Substitutions in a nanobody against a Bacteroidota toxin

Our target was a toxin from Bacteroidota, or possibly one domain of it: MANFKFTNKAVEDLSKIWDYTFEVWSERQADIYYESLISDCQKIADNTSLGKNYDGITQNLLGIKSNRHIIFYRSLNDNHVEIARILHERMDLKKKINE

Our starting nanobody, numbered sequentially along its chain: EVQLVESGGGLVQPGGSLRLSCAASGRSFSHLSVAWFRQAPGQEREFVAGITRFGGITLYADSVRGRFTNSRDNSKNTLYLQMNSLRAEDTAVYYCAATSYYVNTPEQFRRLMEYWGQGTLVTVSS

The predicted pose of the binder on its target:
């Protein structure tokens, strides 16, 4: 089974998503949304070719839509993936990733 | 990088209790999966208890379930292991460990820990 880990920025992204969902909806909805994102991260790790190429934003960046967010990632060595960012699809993705 | 420092080990009689602490520094503690491991002389290091990221699921080795309670205080960047009903076979050096990998099973905890403390000795003896 392939593995994934988060950059510090991806962790901050995920924490903000959880907090927002908790504030607007509920703790239960925040947990459900979080678990959905984690499930998609596992699917990415198991098949890294699922994502679209985002080389136009930065080199070797892949991305896949998960709910209303895009999970940006890179393949590391064999069976390891780094989750680089998790950004809302309506954000200025190029600006946010290059911050 | 994360630095982990264990404390609270010592000598205790069978049936007694100890509380271990692990102070973390460097990175936000809430963003890590954290665990306790132990190693008795001549044995491989074994998983004792783990907490997944975001204060989710707490996992225990069968040998300690019901006797040990693993918890964390993200405001203090501290992981705790409350050990009750201690037995001679609990004698070991106890290690705190952490990772930025997502981990959800004892196997993943064993394989993917990135940061380790230096350990604290627990001796359970009459």
């Amino acid at each position: 089974m392939a593995n994934f880990k988060f950059t510090n920025k991806a962790v901050e992204d995920l924490s903000k998503i959880w907090d927002y969902t908790f504030e607007v909806w509920s703790e239960r909805q925040a947990d459900i949304y979080y678990e959905s994102l984690i499930s998609d991260c596992q699917k990415i790790a198991d098949n890294t070719s699922l994502g679209k190429n985002y080389d136009g934003i930065t080199q070797n960046l892949l991305g896949i839509k998960s709910n209303r967010h895009i999970i940006f990632y890179r393949s590391l060595n064999d069976n390891h993936v780094e989750i680089a960012r998790i950004l809302h699809e309506r954000m200025d993705l190029k600006k946010k990733i290059n911050e | 990088e994360v630095q982990l420092v264990e404390s609270g080990g010592g000598l205790v009689q069978p049936g007694g209790s100890l509380r271990l602490s692990c102070a973390a520094s460097g990175r936000s503690f809430s963003h890590l999966s954290v665990a306790w491991f132990r190693q008795a002389p001549g044995q491989e290091r074994e998983f004792v208890a783990g907490i997944t990221r975001f204060g989710g699921i707490t996992l225990y080795a069968d040998s300690v379930r019901g006797r040990f309670t693993n918890s964390r205080d993200n405001s203090k960047n501290t992981l705790y292991l409350q050990m009750n009903s201690l037995r001679a076979e609990d004698t070991a050096v106890y290690y705190c460990a952490a990772t930025s990998y997502y981990v959800n099973t004892p196997e993943q905890f064993r394989r993917l820990m990135e940061y380790w403390g230096q350990g604290t000795l627990v001796t359970v003896s009459s």

Every structure and binding effect here was computed, and none was measured in an experiment.

Design 1. We begin in the binder's CDR2 loop, where phenylalanine 54 to isoleucine gave a predicted loss in affinity. An aromatic ring gave way to a branched aliphatic chain. Neither version could be placed reliably on the toxin, so contacts offered no explanation.

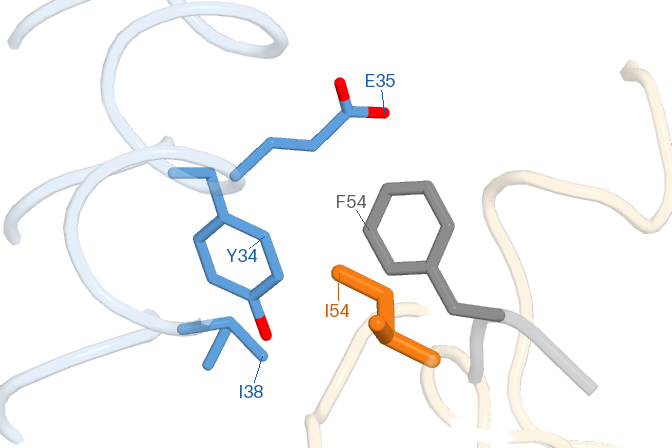
Phenylalanine 54 to isoleucine near target Tyr34, Glu35 and Ile38, with the old binder overlaid on the new pose; close-ups show the old side chain gray, the new orange and target residues blue. The close-ups each come from a single predicted structure, whose polar contacts are dashed; only those that persist from model to model count as bonds in the text.

Design 2. Applied to this binder, phenylalanine 54 to tyrosine was predicted to be detrimental to binding. It added only a hydroxyl to the ring, and the pose remained uncertain.

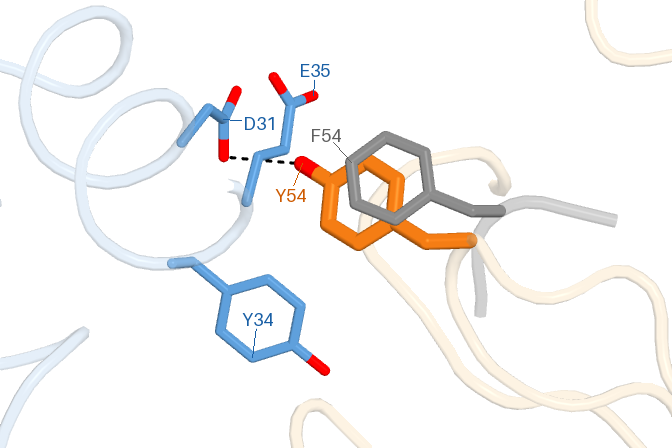
Phenylalanine 54 to tyrosine near target Asp31, Tyr34 and Glu35, with the old binder overlaid on the new pose.

Design 3. In CDR3, the tyrosine 102 to isoleucine variant was predicted to bind less strongly. Both ring and hydroxyl were gone, but without a settled pose we cannot say which mattered.

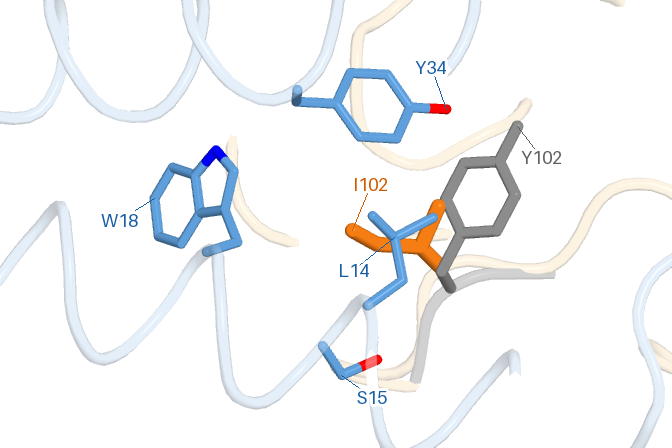
Tyrosine 102 to isoleucine near target Leu14, Ser15, Trp18 and Tyr34, with the old binder overlaid on the new pose.

Design 4. Versus the running best, still the starting sequence, phenylalanine 54 to leucine was predicted to bind worse. Leucine kept the position hydrophobic, but there was again no dependable pose to interpret.

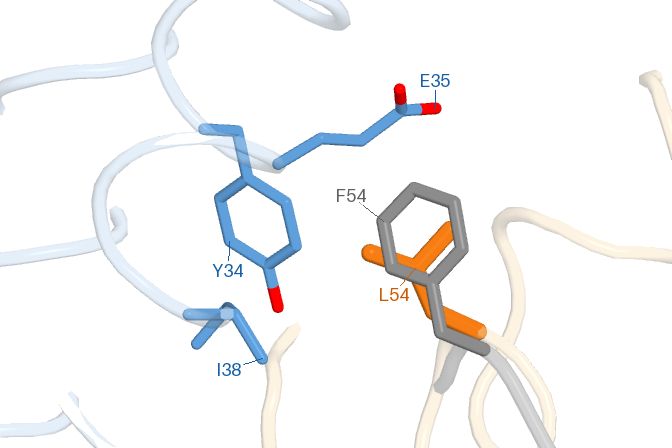
Phenylalanine 54 to leucine near target Tyr34, Glu35 and Ile38, with the old binder overlaid on the new pose.

Design 5. Tyrosine 101 to lysine, in CDR3, appeared to compromise predicted binding. A flexible, positive chain replaced the ring, and the binder's placement stayed unresolved.

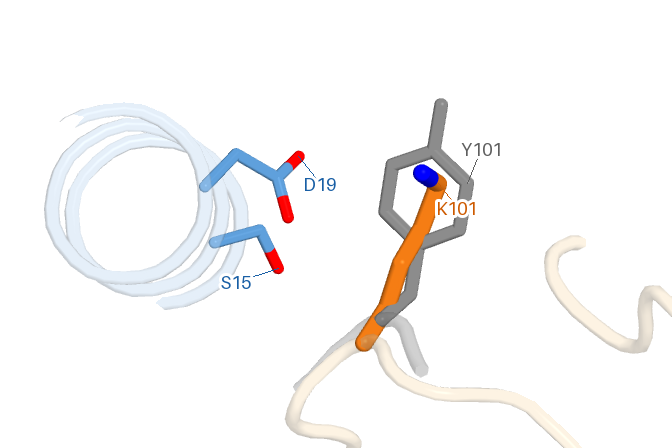
Tyrosine 101 to lysine near target Ser15 and Asp19, with the old binder overlaid on the new pose.

Design 6. My read on tyrosine 101 to aspartate was a loss in predicted affinity. Both charges had now fared worse here, hinting that the ring was useful, though no trustworthy contacts backed that up.

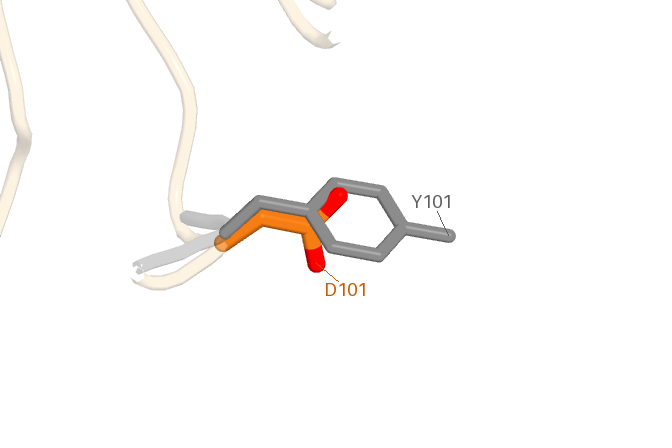
Tyrosine 101 to aspartate, with the old binder overlaid on the new pose and no target residue close enough to draw.

Design 7. Next door, tyrosine 102 to lysine was predicted to be detrimental to binding. This charged replacement also left the pose in doubt, and the starting sequence remained the running best.

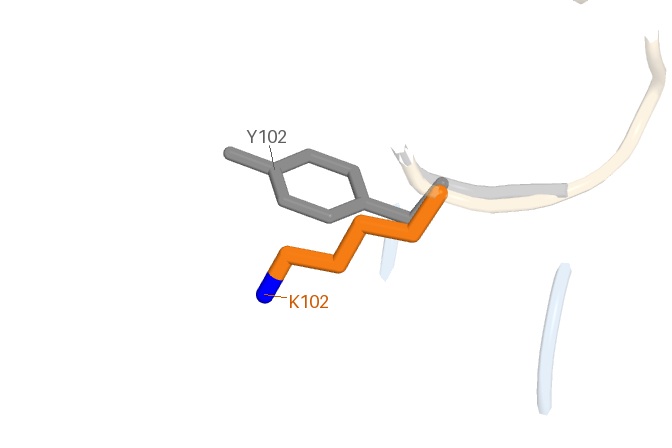
Tyrosine 102 to lysine, with the old binder overlaid on the new pose and no target residue close enough to draw.

Design 8. In CDR1, the serine 33 to alanine variant was predicted to bind more strongly, and it became the running best. The binder now had a credible pose, yet Ala33 made no consistent contact with the toxin. Removing the hydroxyl may have helped indirectly, perhaps by changing how the loops sat.

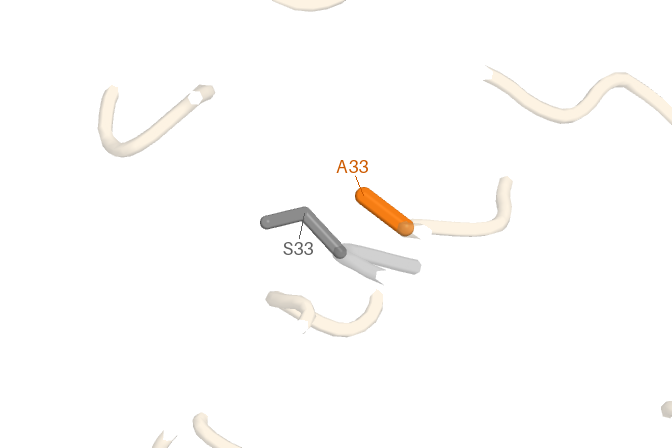
Serine 33 to alanine, with no target residue close enough to draw.

Design 9. Versus the running best, arginine 111 to histidine in CDR3 was predicted to bind far worse. Arg111 had hydrogen-bonded to Asn3 on a target strand, and with the shorter histidine the whole pose became unreliable. That alone did not show that the missing bond was the cause.

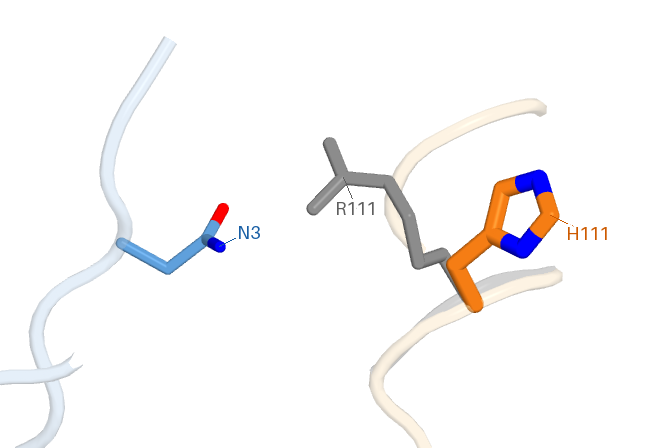
Arginine 111 to histidine near target Asn3, with the variant overlaid on the earlier design's pose.

Design 10. Arginine 27 to asparagine, in CDR1, appeared to boost predicted binding and was carried forward. Arg27 had rested against the target's helical Asn8 and hydrogen-bonded to it, whereas the smaller, neutral Asn27 had no persistent contact at this stage. The contacts did not account for the gain.

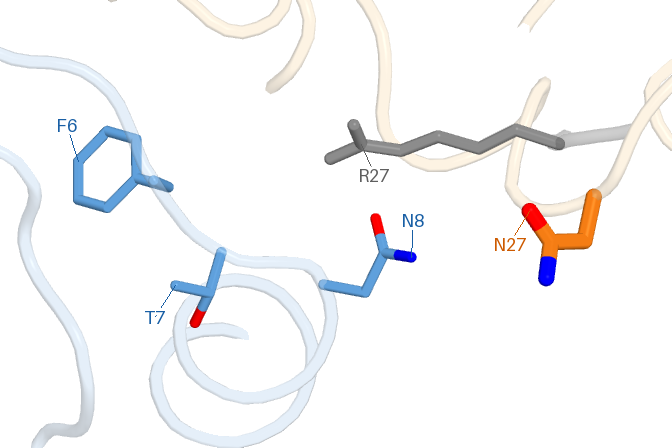
Arginine 27 to asparagine near target Phe6, Thr7 and Asn8.

Design 11. My read on glycine 55 to arginine, in CDR2, was a gain in predicted affinity, and it joined the running best. Glycine had made no lasting contact. Arginine lay against the target's Trp18 and formed salt bridges with Glu27 and Asp31. A long chain with a positive tip plausibly suited this helical patch, where an aromatic ring adjoined two acids.

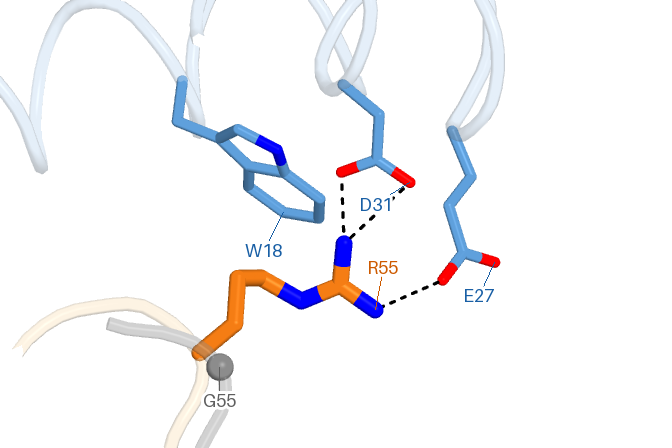
Glycine 55 to arginine near target Trp18, Glu27 and Asp31.

Design 12. On this background, phenylalanine 54 to valine was predicted to be roughly neutral for binding, so Phe54 stayed. The ring had touched the target's Leu14, Ser15, Trp18 and Tyr34, while valine reached only Leu14 and Tyr34. The binder's Arg55 picked up contact with Tyr34, which may have compensated. The earlier losses at position 54 came before Arg55 and a settled pose, so they were not directly comparable.

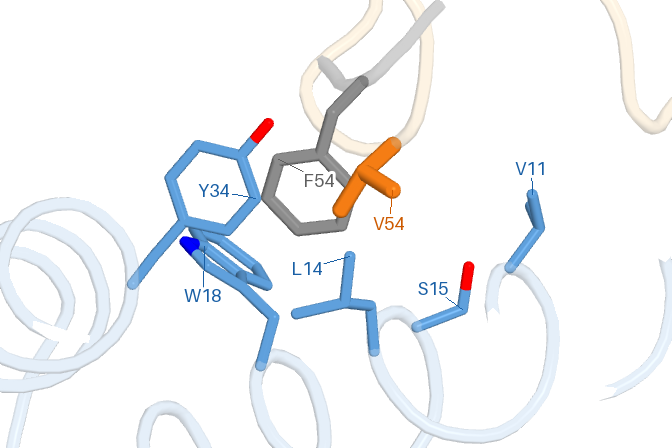
Phenylalanine 54 to valine near target Val11, Leu14, Ser15, Trp18 and Tyr34.

Design 13. The tyrosine 102 to leucine variant was predicted to bind much less strongly. Tyr102 had made a backbone-to-backbone hydrogen bond with the target's Phe4, while nestling against Phe4, Phe6 and Ile38. With leucine, the binder could no longer be placed with confidence. Since isoleucine had also fared worse, hydrophobicity alone seemed insufficient here.

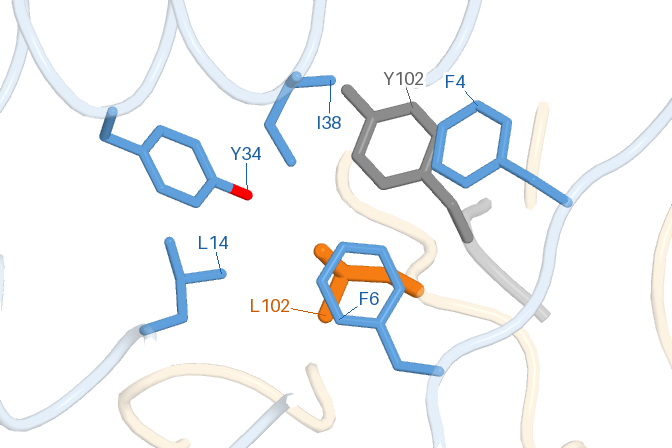
Tyrosine 102 to leucine near target Phe4, Phe6, Leu14, Tyr34 and Ile38.

Design 14. Tyrosine 101 to lysine came up again, and versus the running best it was predicted to bind far worse. This time we could see what tyrosine had offered: it lay across the target's strand residues Asn3, Phe4, Lys5 and His80, and hydrogen-bonded to His80. With lysine, no reliable pose survived. Losing the flat ring probably hurt, and a positive charge near Lys5 may have added to the cost.

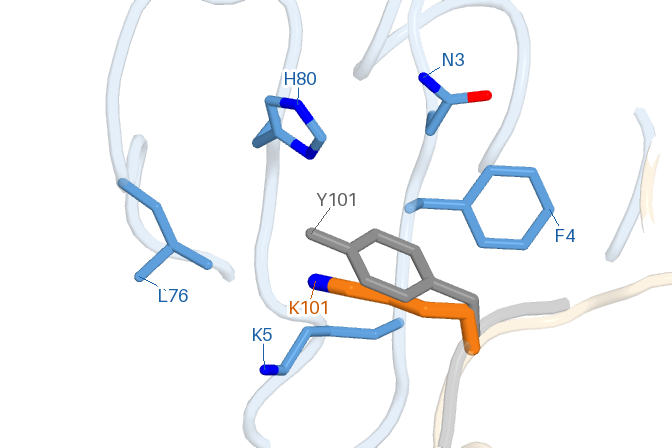
Tyrosine 101 to lysine near target Asn3, Phe4, Lys5, Leu76 and His80, with the variant overlaid on the earlier design's pose.

Design 15. Tyrosine 101 to tryptophan appeared to compromise predicted binding. Tryptophan touched the same target residues but lacked the hydrogen bond to His80. Taken with lysine and aspartate, this suggested that a ring helped hold the pose, while tyrosine's size and hydroxyl gave the better fit.

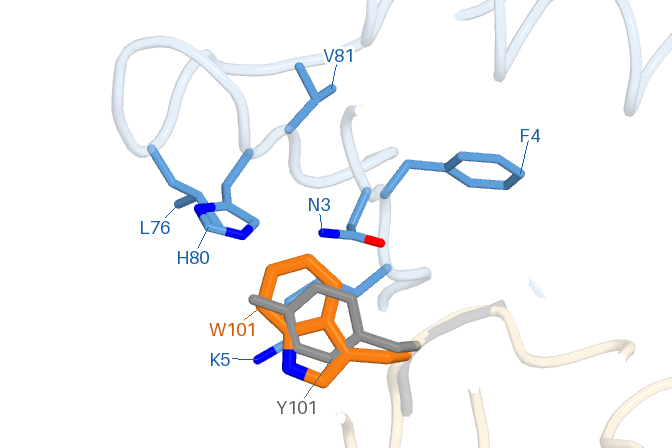
Tyrosine 101 to tryptophan near target Asn3, Phe4, Lys5, Leu76, His80 and Val81.

Design 16. My read on serine 100 to proline, in CDR3, was a large loss in predicted affinity. The backbone of Ser100 had hydrogen-bonded to that of the target's Phe6, and with proline the pose became uncertain. Proline has no amide hydrogen and restricts the backbone, either of which could have disrupted pairing with the target strand.

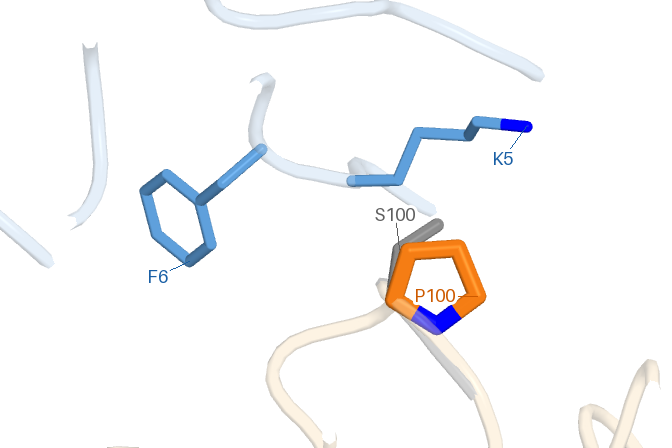
Serine 100 to proline near target Lys5 and Phe6, with the variant overlaid on the earlier design's pose.

Design 17. Applied to the running best, tyrosine 102 to glutamate was predicted to be detrimental to binding. Glutamate kept the backbone bond to the target's Phe4 and still touched Phe4 and Phe6, but lost Ile38. New hydrogen bonds, from Glu102 to target Tyr34 and from the binder's His31 to target Asn8, did not make up the difference. Every replacement here lacked a ring, so aromatic packing may have mattered, though the contacts did not explain why glutamate cost less than leucine.

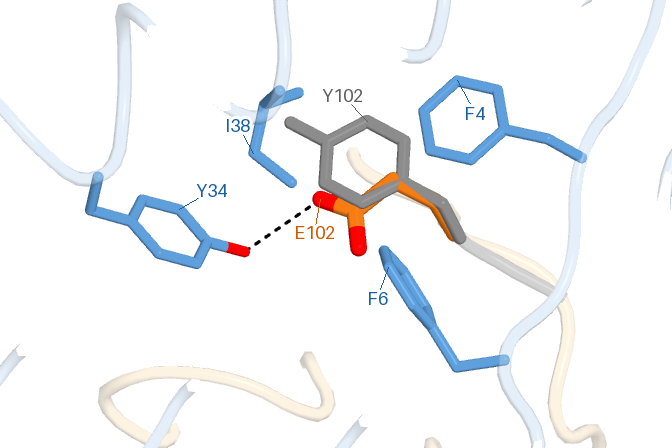
Tyrosine 102 to glutamate near target Phe4, Phe6, Tyr34 and Ile38.

Design 18. In CDR2, the arginine 53 to methionine variant was predicted to bind much more strongly, and it became the running best. Arg53 had leaned on the target's helical Val11, whereas Met53 settled against Phe6 on the strand. Both partners are nonpolar, so a flexible, uncharged chain likely fitted without the penalty of partly burying a charge.

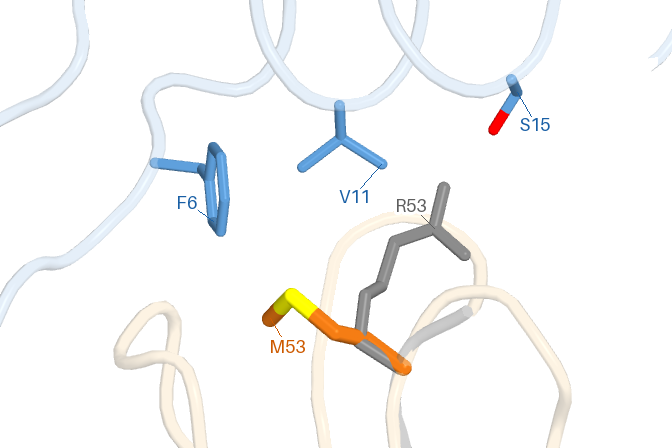
Arginine 53 to methionine near target Phe6, Val11 and Ser15.

Design 19. Versus the running best, arginine 111 to tyrosine was predicted to bind about equally well, and Arg111 was retained. The hydrogen bond to the target's Asn3 disappeared, and tyrosine found no steady partner. That bond therefore seemed dispensable, at least on this background, leaving histidine's large loss unexplained.

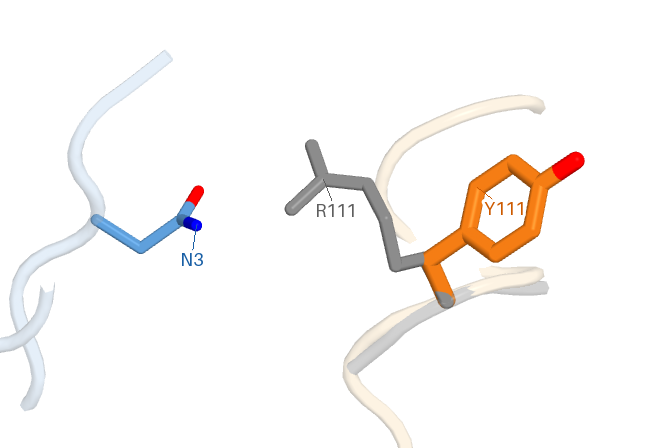
Arginine 111 to tyrosine near target Asn3.

The best overall was design 18, which combined serine 33 to alanine, arginine 27 to asparagine, glycine 55 to arginine and arginine 53 to methionine. It had a confidently modelled interface and was predicted to bind far better than the start.

Its sequence was: EVQLVESGGGLVQPGGSLRLSCAASGNSFSHLAVAWFRQAPGQEREFVAGITMFRGITLYADSVRGRFTNSRDNSKNTLYLQMNSLRAEDTAVYYCAATSYYVNTPEQFRRLMEYWGQGTLVTVSS

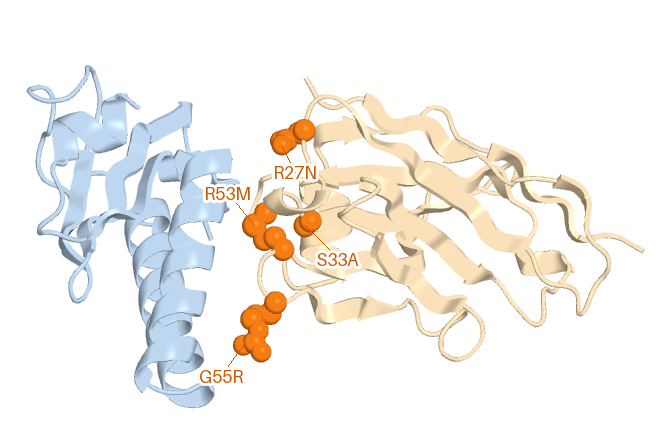
The whole final complex, with the target pale blue, the binder pale orange and side chains that differ from the start as orange spheres.

So what did this toxin want? Along its strand, the predictions favored a CDR3 that paired backbone to backbone, through Ser100 with target Phe6 and Tyr102 with target Phe4. They favored tyrosine at 101 for its ring and its bond to His80, and at 102 for the hydrophobic patch of Phe4, Phe6 and Ile38. Nearby, the binder's Arg111 and Leu112 met Asn3, and Glu114 formed a salt bridge with Lys5, although positions 112 and 114 were never varied.

In CDR2, the predictions favored nonpolar side chains followed by a positive one. Met53 sat against target Phe6, Phe54 ended up against Phe6, Val11, Leu14 and Tyr34, and Arg55 reached Trp18, Glu27 and Asp31. In CDR1, they favored alanine at 33, away from direct contact, and asparagine at 27, which in the final model did hydrogen-bond to target Asn8. The binder's unchanged His31 touched Asn8, Val11 and Glu12, hydrogen-bonding to the last.

The predictions argued against proline at 100, histidine at 111, arginine at 53 and every tested replacement of the tyrosines at 101 and 102. Valine at 54 and tyrosine at 111 were tolerated, with no predicted gain.